Designing a helical minibinder against a streptococcal RrF2 family regulator

A tyrosine on one of the target's strands is the lone aromatic residue at this site, which also spans helices and loops rich in arginine and lysine. The target is an RrF2 family transcriptional regulator from Streptococcus, and the binder has 65 residues. All structures and outcomes here are computed, so any effect on binding is an estimate that no experiment has checked.

Target sequence: MNLYFNIACHVLTFLFKHRGESFSSQEIAKRLCVNPVQLRQVMRVLVKEGYVSAKKGKYGGYSAVKDSGELRLSVIFRLFRQVSLDSRIFTGQPDSNCLVARHMGAVMGSFAQAEYQQLEVFYAKYCIKHILTEILERESVNENL

Starting binder: MSPEEIAQEMLDFLRELQKELAEELEILASGEEDPDLSEFIIEDLAKTLKDQAKKFIAFMKENAQ

Predicted structure:
């Protein structure tokens, strides 16, 4: 699981829960317990893609966009996937005299690509509102125990 | 963590904020991105930097000899 994908899901769920309210990056980072630099990197992407609203001024800040609860996790997953497919995580060397070293990067790269495609299909089943529903269901069970 | 280690972490965080602000100012000056988004991020970073500087000042006062 990519850290930025997890941060994106967390902030989108938080803002969806608090729709109609605005927050600074500092307030969000504190509430989410995340590194504020990483949060701002994620937020730049989300605002640029239109999945989070950013408004200047005294009453501005980051806020949920209309229908943000309907945003599919597969869309968010795809948006942050580029780091996960970076070949630098693979060993081997294509110009090696060793057969295994020559081909390991390409073979493991194809496995990673297939895994990534399966995860995208999985995440297509869920949207931001489903994360919130799951959180609320878990809170209800804890209160009854 | 010692007071000296905590102060160093706060300074490292402030240095990172300063770097981030400088990078965003360069983006705004370049005109390569939406100026409204760049201005928002600059204002957000500037507020965070001010708040963190105040926290550092308070920490040093609390731990002065």

That tyrosine is the target's Tyr62. The binder meets the site with two helices and the loop between them. Every change is to the binder, and each variant is built on and compared with the best design so far, the incumbent.

The first variant combines E20L, E24D and F40W. On helix 1, Glu20 and Glu24 form salt bridges with the target's Arg40 and Arg44, while Phe40 on helix 2 lies against target residues Ala54, Lys55, Lys56, Gly61 and Tyr62. The calculation disfavors it, and no reliable complex emerges. Lost charge, shorter reach or a larger ring could each be responsible.

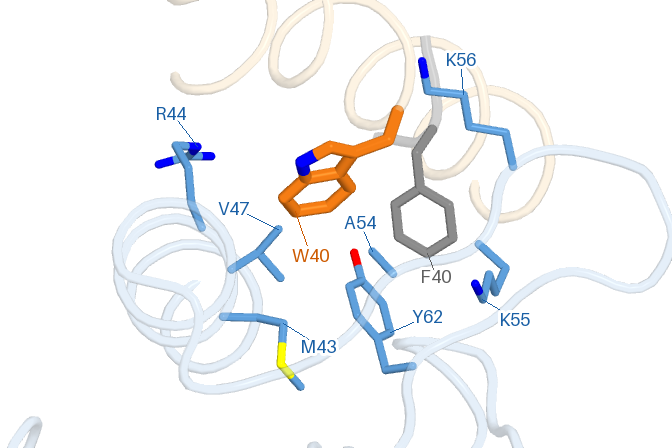
F40W near target Ala54, Lys56 and Tyr62, with the old side chain gray, the new one orange and target residues blue. Only one of the repeated predictions is pictured each time, with dashes for its possible hydrogen bonds; only those that persist from model to model count as bonds in the text.

T48A trims a helix 2 threonine that only grazes the target's Ser25, Gln26 and Arg40. It is superior by the score and becomes the incumbent. Ala48 rests against target Gln26, and binder Leu37 gains contact with target Lys48. Alanine suits helices better than threonine and may allow a closer approach.

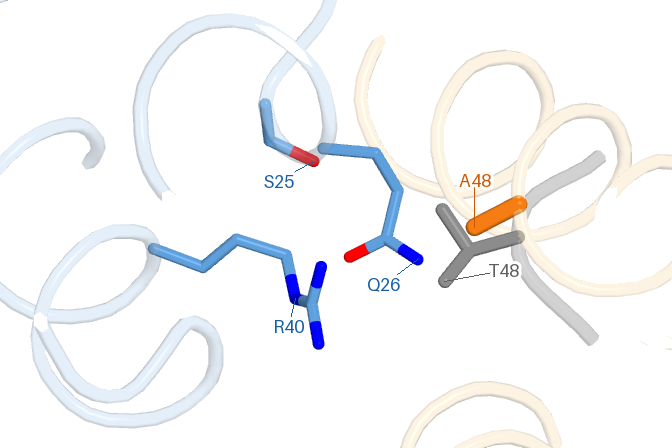
T48A beside target Ser25, Gln26 and Arg40.

E9Q neutralizes a helix 1 glutamate with no lasting target contact. The score is essentially unchanged, so the incumbent stays. Gln9 does not engage the target either.

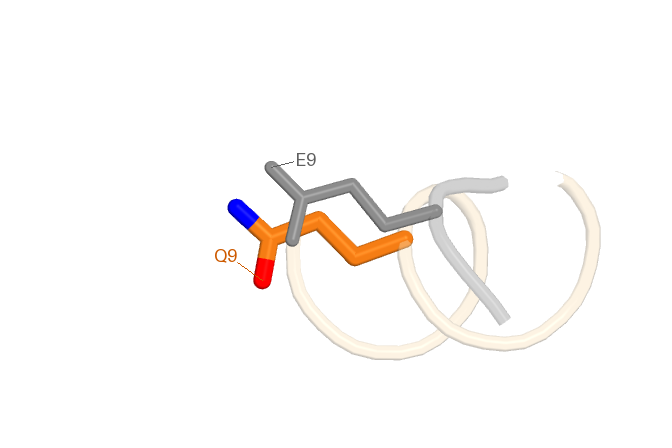
E9Q, with no target residue close enough to draw.

E33F replaces the loop glutamate that pairs with target Arg44. The calculation strongly disfavors it and cannot place the binder with confidence. A hydrophobic ring is probably a poor substitute for an acid beside this basic patch.

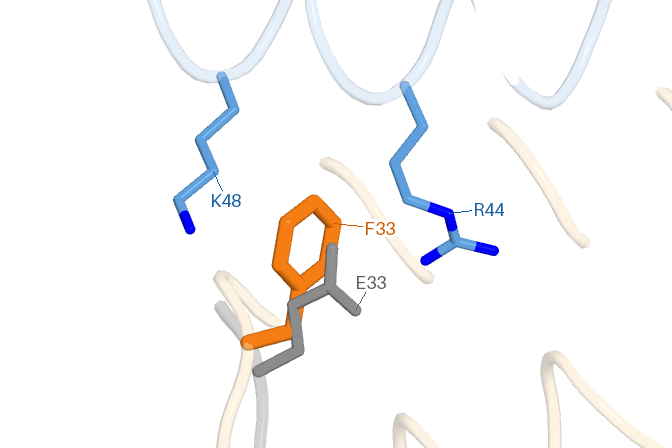
E33F near target Arg44 and Lys48.

With E20Y, the residue replaced touches target Val37 and bridges to Arg40. This variant is far inferior by the score, and its docking is uncertain. Losing the charge pair is a likely cause, perhaps compounded by the ring's bulk.

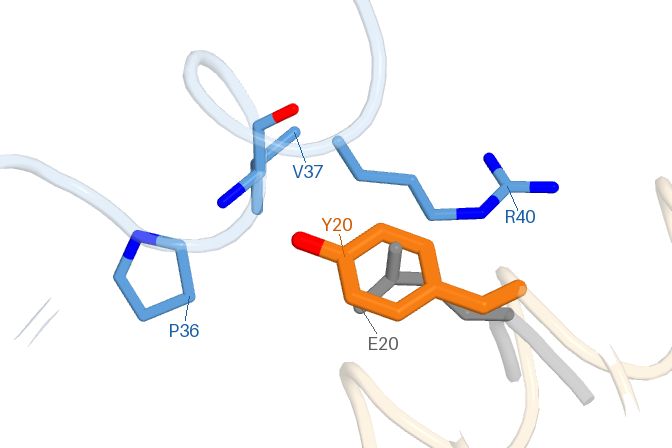
E20Y near target Pro36, Val37 and Arg40.

F40W, E43R and D44V come together on helix 2. Phe40 covers the patch by target Tyr62, Glu43 touches target Lys56, and Asp44 hydrogen-bonds to target Ser25, including its backbone. The set is heavily disfavored by the calculation, with no dependable binding mode. Valine cannot make those hydrogen bonds and arginine may repel the lysine, but neither effect is isolated.

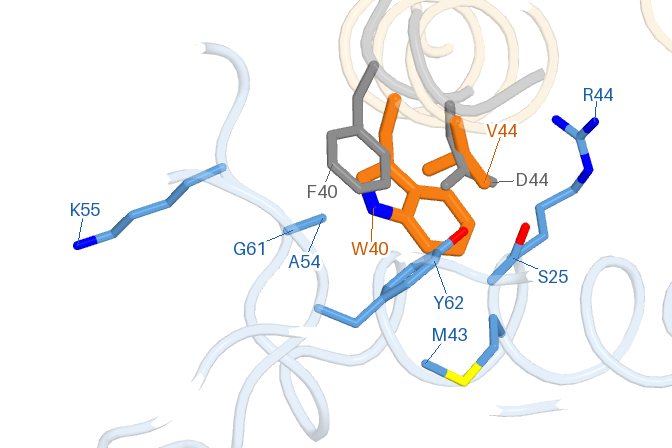
F40W and D44V, overlaid on the earlier pose, with target Ser25, Ala54 and Tyr62.

The next variant carries F13D, L37E and D44E. Phe13 on helix 1 touches target Gln26 and Pro36, Leu37 on helix 2 meets target Val47 and Lys48, and Asp44 holds target Ser25. By the score it is much inferior, and the model finds no convincing arrangement. Charging a hydrophobic contact or lengthening the aspartate might do this, so more acid alone is no recipe for a basic site.

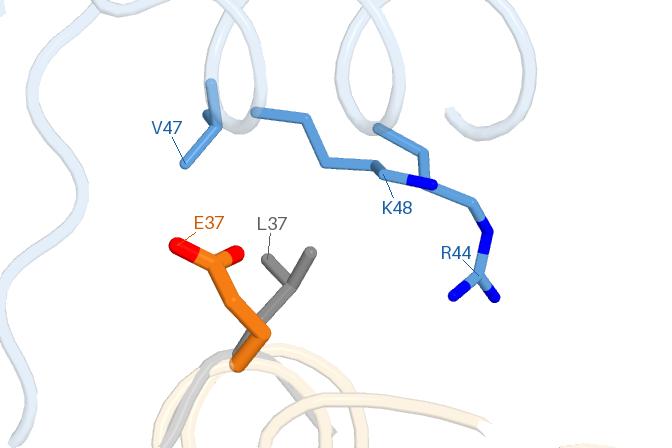
L37E, overlaid on the earlier pose, with target Arg44, Val47 and Lys48.

I41Y changes a helix 2 isoleucine lying against target Arg44. The calculation favors it, and it is carried forward. Tyr41 keeps that contact, and its flat ring plausibly gives the arginine a broader surface. Elsewhere, binder Glu39 and Lys47 gain contacts with target Lys56 and Ser24 respectively, while binder Leu37 leaves target Lys48 and binder Glu43 leaves Lys56.

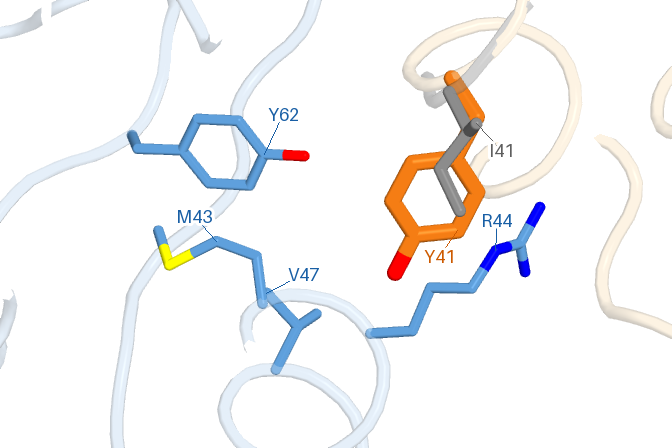
I41Y among target Met43, Arg44, Val47 and Tyr62.

D36E lengthens a helix 2 acid that both leans on target Lys56 and pairs with its charge. The score comes out about level, and Asp36 stays. Glu36 preserves the salt bridge without the packing, suggesting that the flexible lysine accommodates either length.

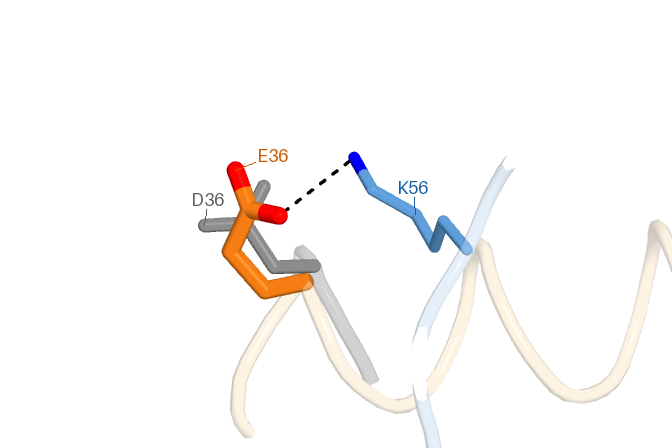
D36E beside target Lys56.

E20Q, Y41E and A48H alter the residues facing target Val37 and Arg40, Arg44, and Gln26, respectively. Together they are sharply disfavored by the calculation, leaving the binder's position unresolved. A lost charge, a lost ring and possible crowding cannot be told apart here.

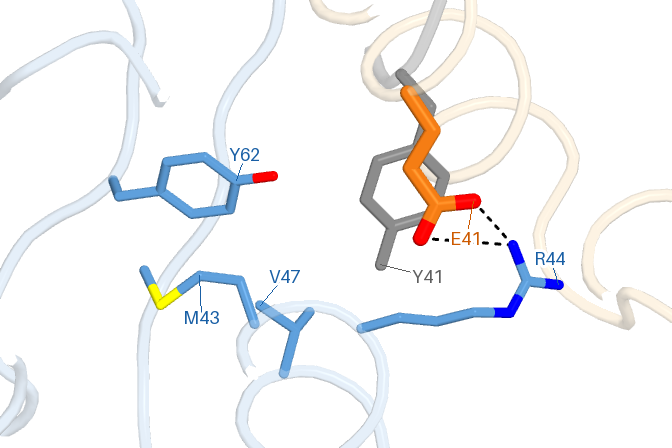
Y41E among target Met43, Arg44, Val47 and Tyr62.

E20P puts proline where glutamate meets target Val37 and Arg40. The result is inferior by the score. Pro20 holds no target contact, and binder Phe13 slips off target Pro36. Proline may distort helix 1, but every replacement tried here also removes the charge, which points to the salt bridge.

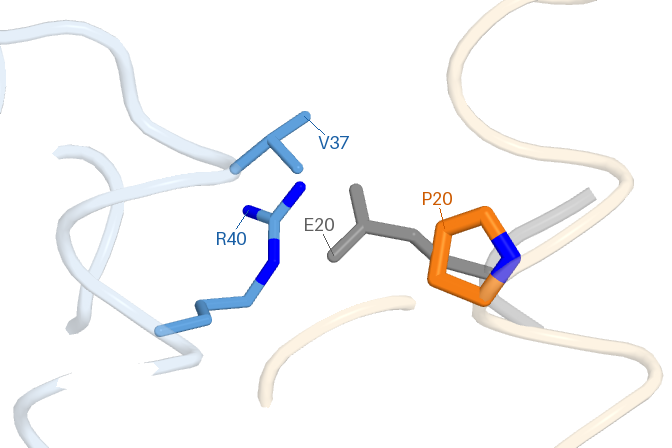
E20P near target Val37 and Arg40.

Another variant joins E16F and I27Q on helix 1 with E33D in the loop. Glu16 touches target Val37, Ile27 skims target Arg44, and Glu33 pairs with that arginine. The calculation disfavors it by a wide margin. Phe16 still meets Val37, but Gln27 and Asp33 have no stable partners. Binder Glu20 switches from Arg40 to Arg44, and binder Asp44 picks up Arg40, so the cost may lie in rearranged charge pairs.

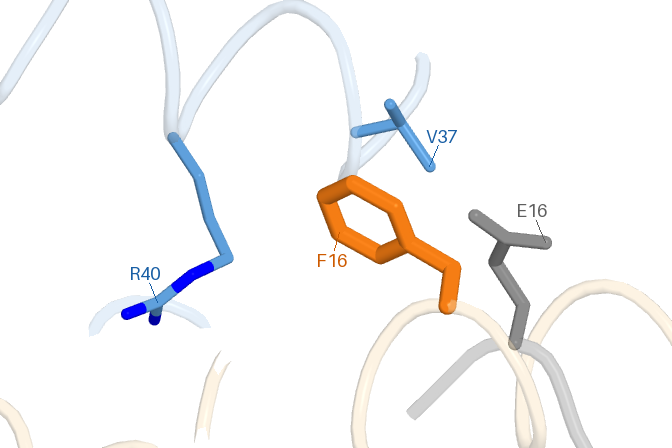
E16F near target Val37 and Arg40.

L17F, E39D and D44T follow. Leu17 on helix 1 brushes target Arg40, Glu39 on helix 2 bridges to target Lys56, and Asp44 bonds to target Ser25. The combination is far inferior by the score and yields no trustworthy complex. Valine, glutamate and threonine at position 44 have all accompanied large losses, hinting that aspartate's length and charge both matter, though other changes were always present.

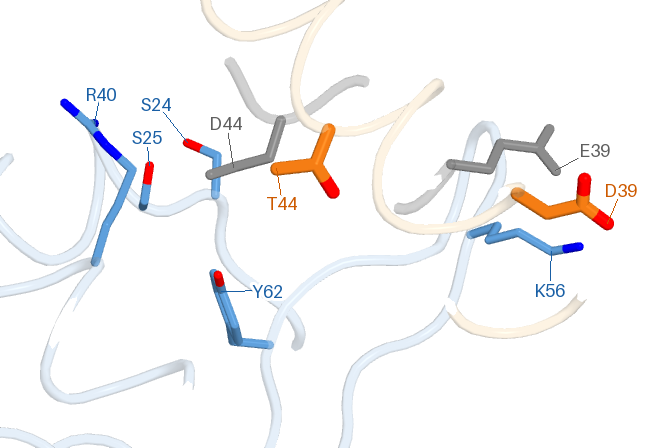
D44T and E39D, overlaid on the earlier pose, with target Ser25, Arg40 and Lys56.

E39W removes a glutamate that lies along target Lys56 and forms a salt bridge with it. The calculation is largely indifferent, and the change is not kept. Trp39 makes only glancing contact with the lysine. This bridge seems dispensable, perhaps because binder Asp36 serves the same partner.

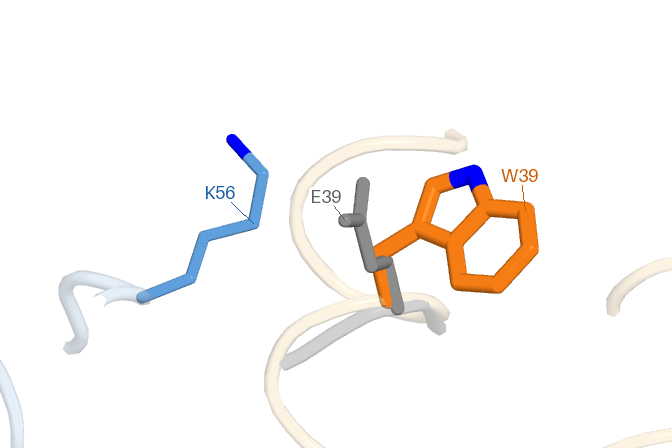
E39W beside target Lys56.

E32A shortens a loop residue with no regular target partner. The score hardly moves, and the incumbent remains. Ala32 likewise stays clear of the target.

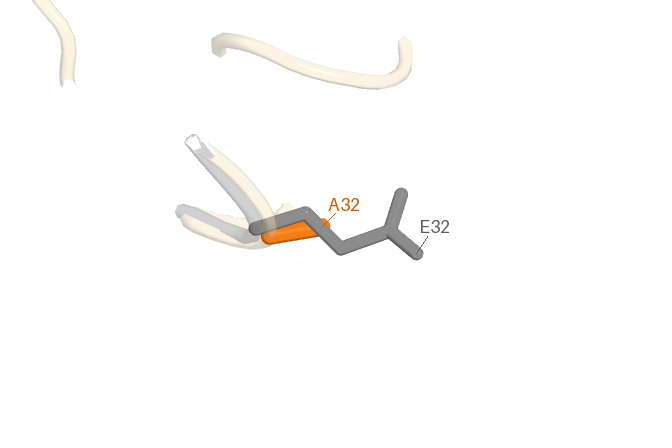
E32A, with no target residue within drawing range.

F13N, E16Q and K55D arrive together. Phe13 touches target Pro36, Glu16 touches target Val37, and the binder's Lys55 on helix 2 has no persistent contact. The calculation favors this variant, making it the incumbent. Gln16 stays on Val37, while Asn13 and Asp55 have no consistent partners. The contacts do not explain the gain, though it suggests the Phe13 ring is not essential.

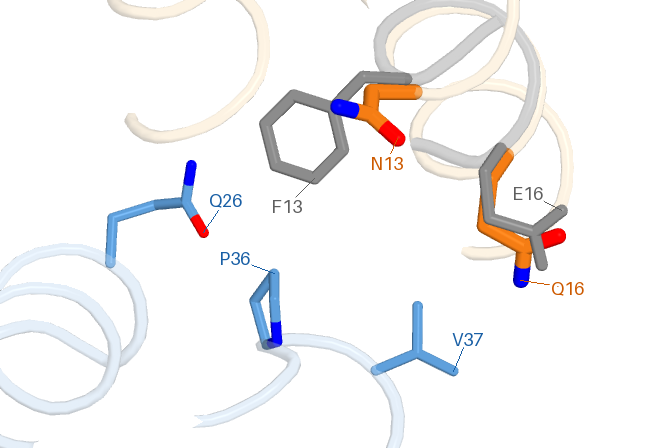
E16Q and F13N near target Gln26, Pro36 and Val37.

E32A returns with P35A and L45Y, both on helix 2. Glu32 and Pro35 make no sustained target contact, and Leu45 lies against target Arg40. Before that combination comes a single change on the same incumbent, F40E, which puts an acid in place of the ring on target Ala54, Lys55, Lys56, Gly61 and Tyr62. F40E is strongly disfavored by the calculation, and no credible docking remains. Despite the lysines, this patch appears to need a nonpolar face.

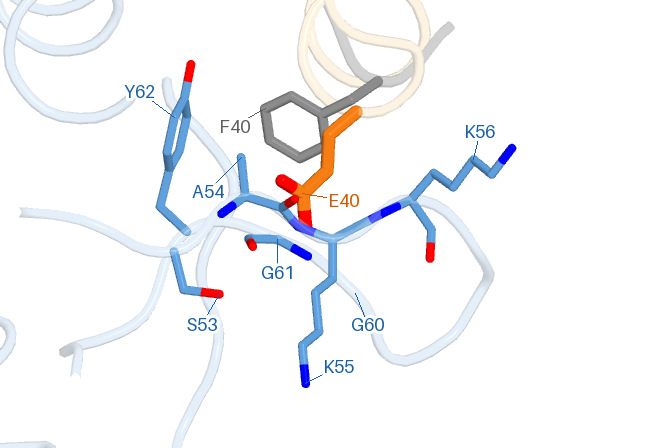
F40E, overlaid on the earlier pose, with target Ala54, Lys55, Lys56, Gly61 and Tyr62.

The combination of E32A, P35A and L45Y, which replaces two noncontacting residues and the leucine on target Arg40, is superior by the score and takes over as incumbent. Tyr45 keeps Arg40 and adds a hydrogen bond to target Arg44, while neither alanine engages the target. Binder Leu17, Asp36 and Gln52 gain contacts with target Arg40, Lys56 and Gln26 respectively, and the Ala48 contact with Gln26 and the Glu20 contact with Val37 lapse. The tyrosine is a plausible contributor, since E32A was neutral earlier, but P35A is never tested separately.

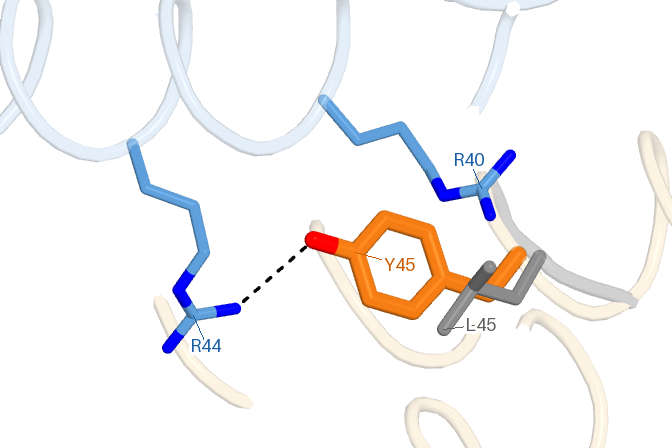
L45Y beside target Arg40 and Arg44.

L17R, E24R and Y41K introduce positive charges where Leu17 touches target Arg40, Glu24 pairs with target Arg44, and Tyr41 lies against it. This variant is markedly inferior by the score, with no well-defined complex. Repulsion from the target's arginines is the likely reason, although the individual shares are unknown.

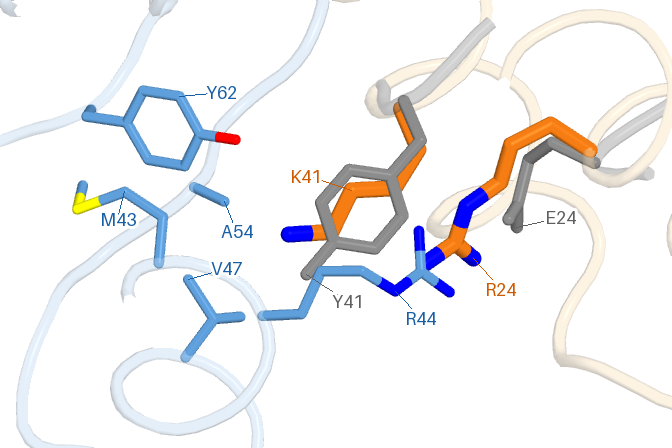
Y41K and E24R, overlaid on the earlier pose, with target Met43, Arg44 and Tyr62.

The best design overall carries F13N, E16Q, E32A, P35A, I41Y, L45Y, T48A and K55D. It is far superior to the start by the score, and its interface is predicted with confidence. In this model, binder Asp55 pairs with target Lys30, and binder Glu43 hydrogen-bonds to the backbone of target Gly57.

Final binder: MSPEEIAQEMLDNLRQLQKELAEELEILASGAEDADLSEFYIEDYAKALKDQAKDFIAFMKENAQ

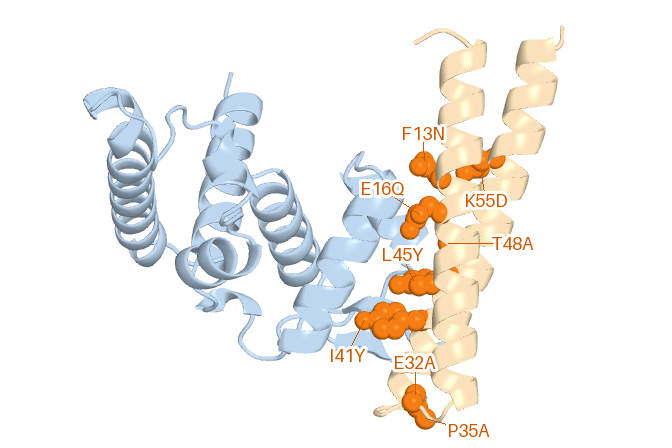
The final complex, with the target pale blue, the binder pale orange and side chains that differ from the start as orange spheres.

The predictions favor a binder that gives this target both ring surfaces and well-placed acids. On helix 2, that means phenylalanine at 40 over the patch by target Tyr62, tyrosine at 41 against target Arg44, and a small residue at 48. With less direct evidence, they favor leucine at 37 against target Val47, aspartate at 44 on target Ser25, and tyrosine at 45 meeting both arginines. On helix 1, they favor glutamate at 20 for target Arg40 and, less certainly, at 24 for Arg44. Loop Glu33 also looks worth keeping, although its salt bridge is absent from the final model.

Binder positions 9, 32, 36 and 39 tolerate the single changes tried. The predictions argue against charging position 40, removing the acid at 20 or 33, and placing positive side chains opposite the target's arginines.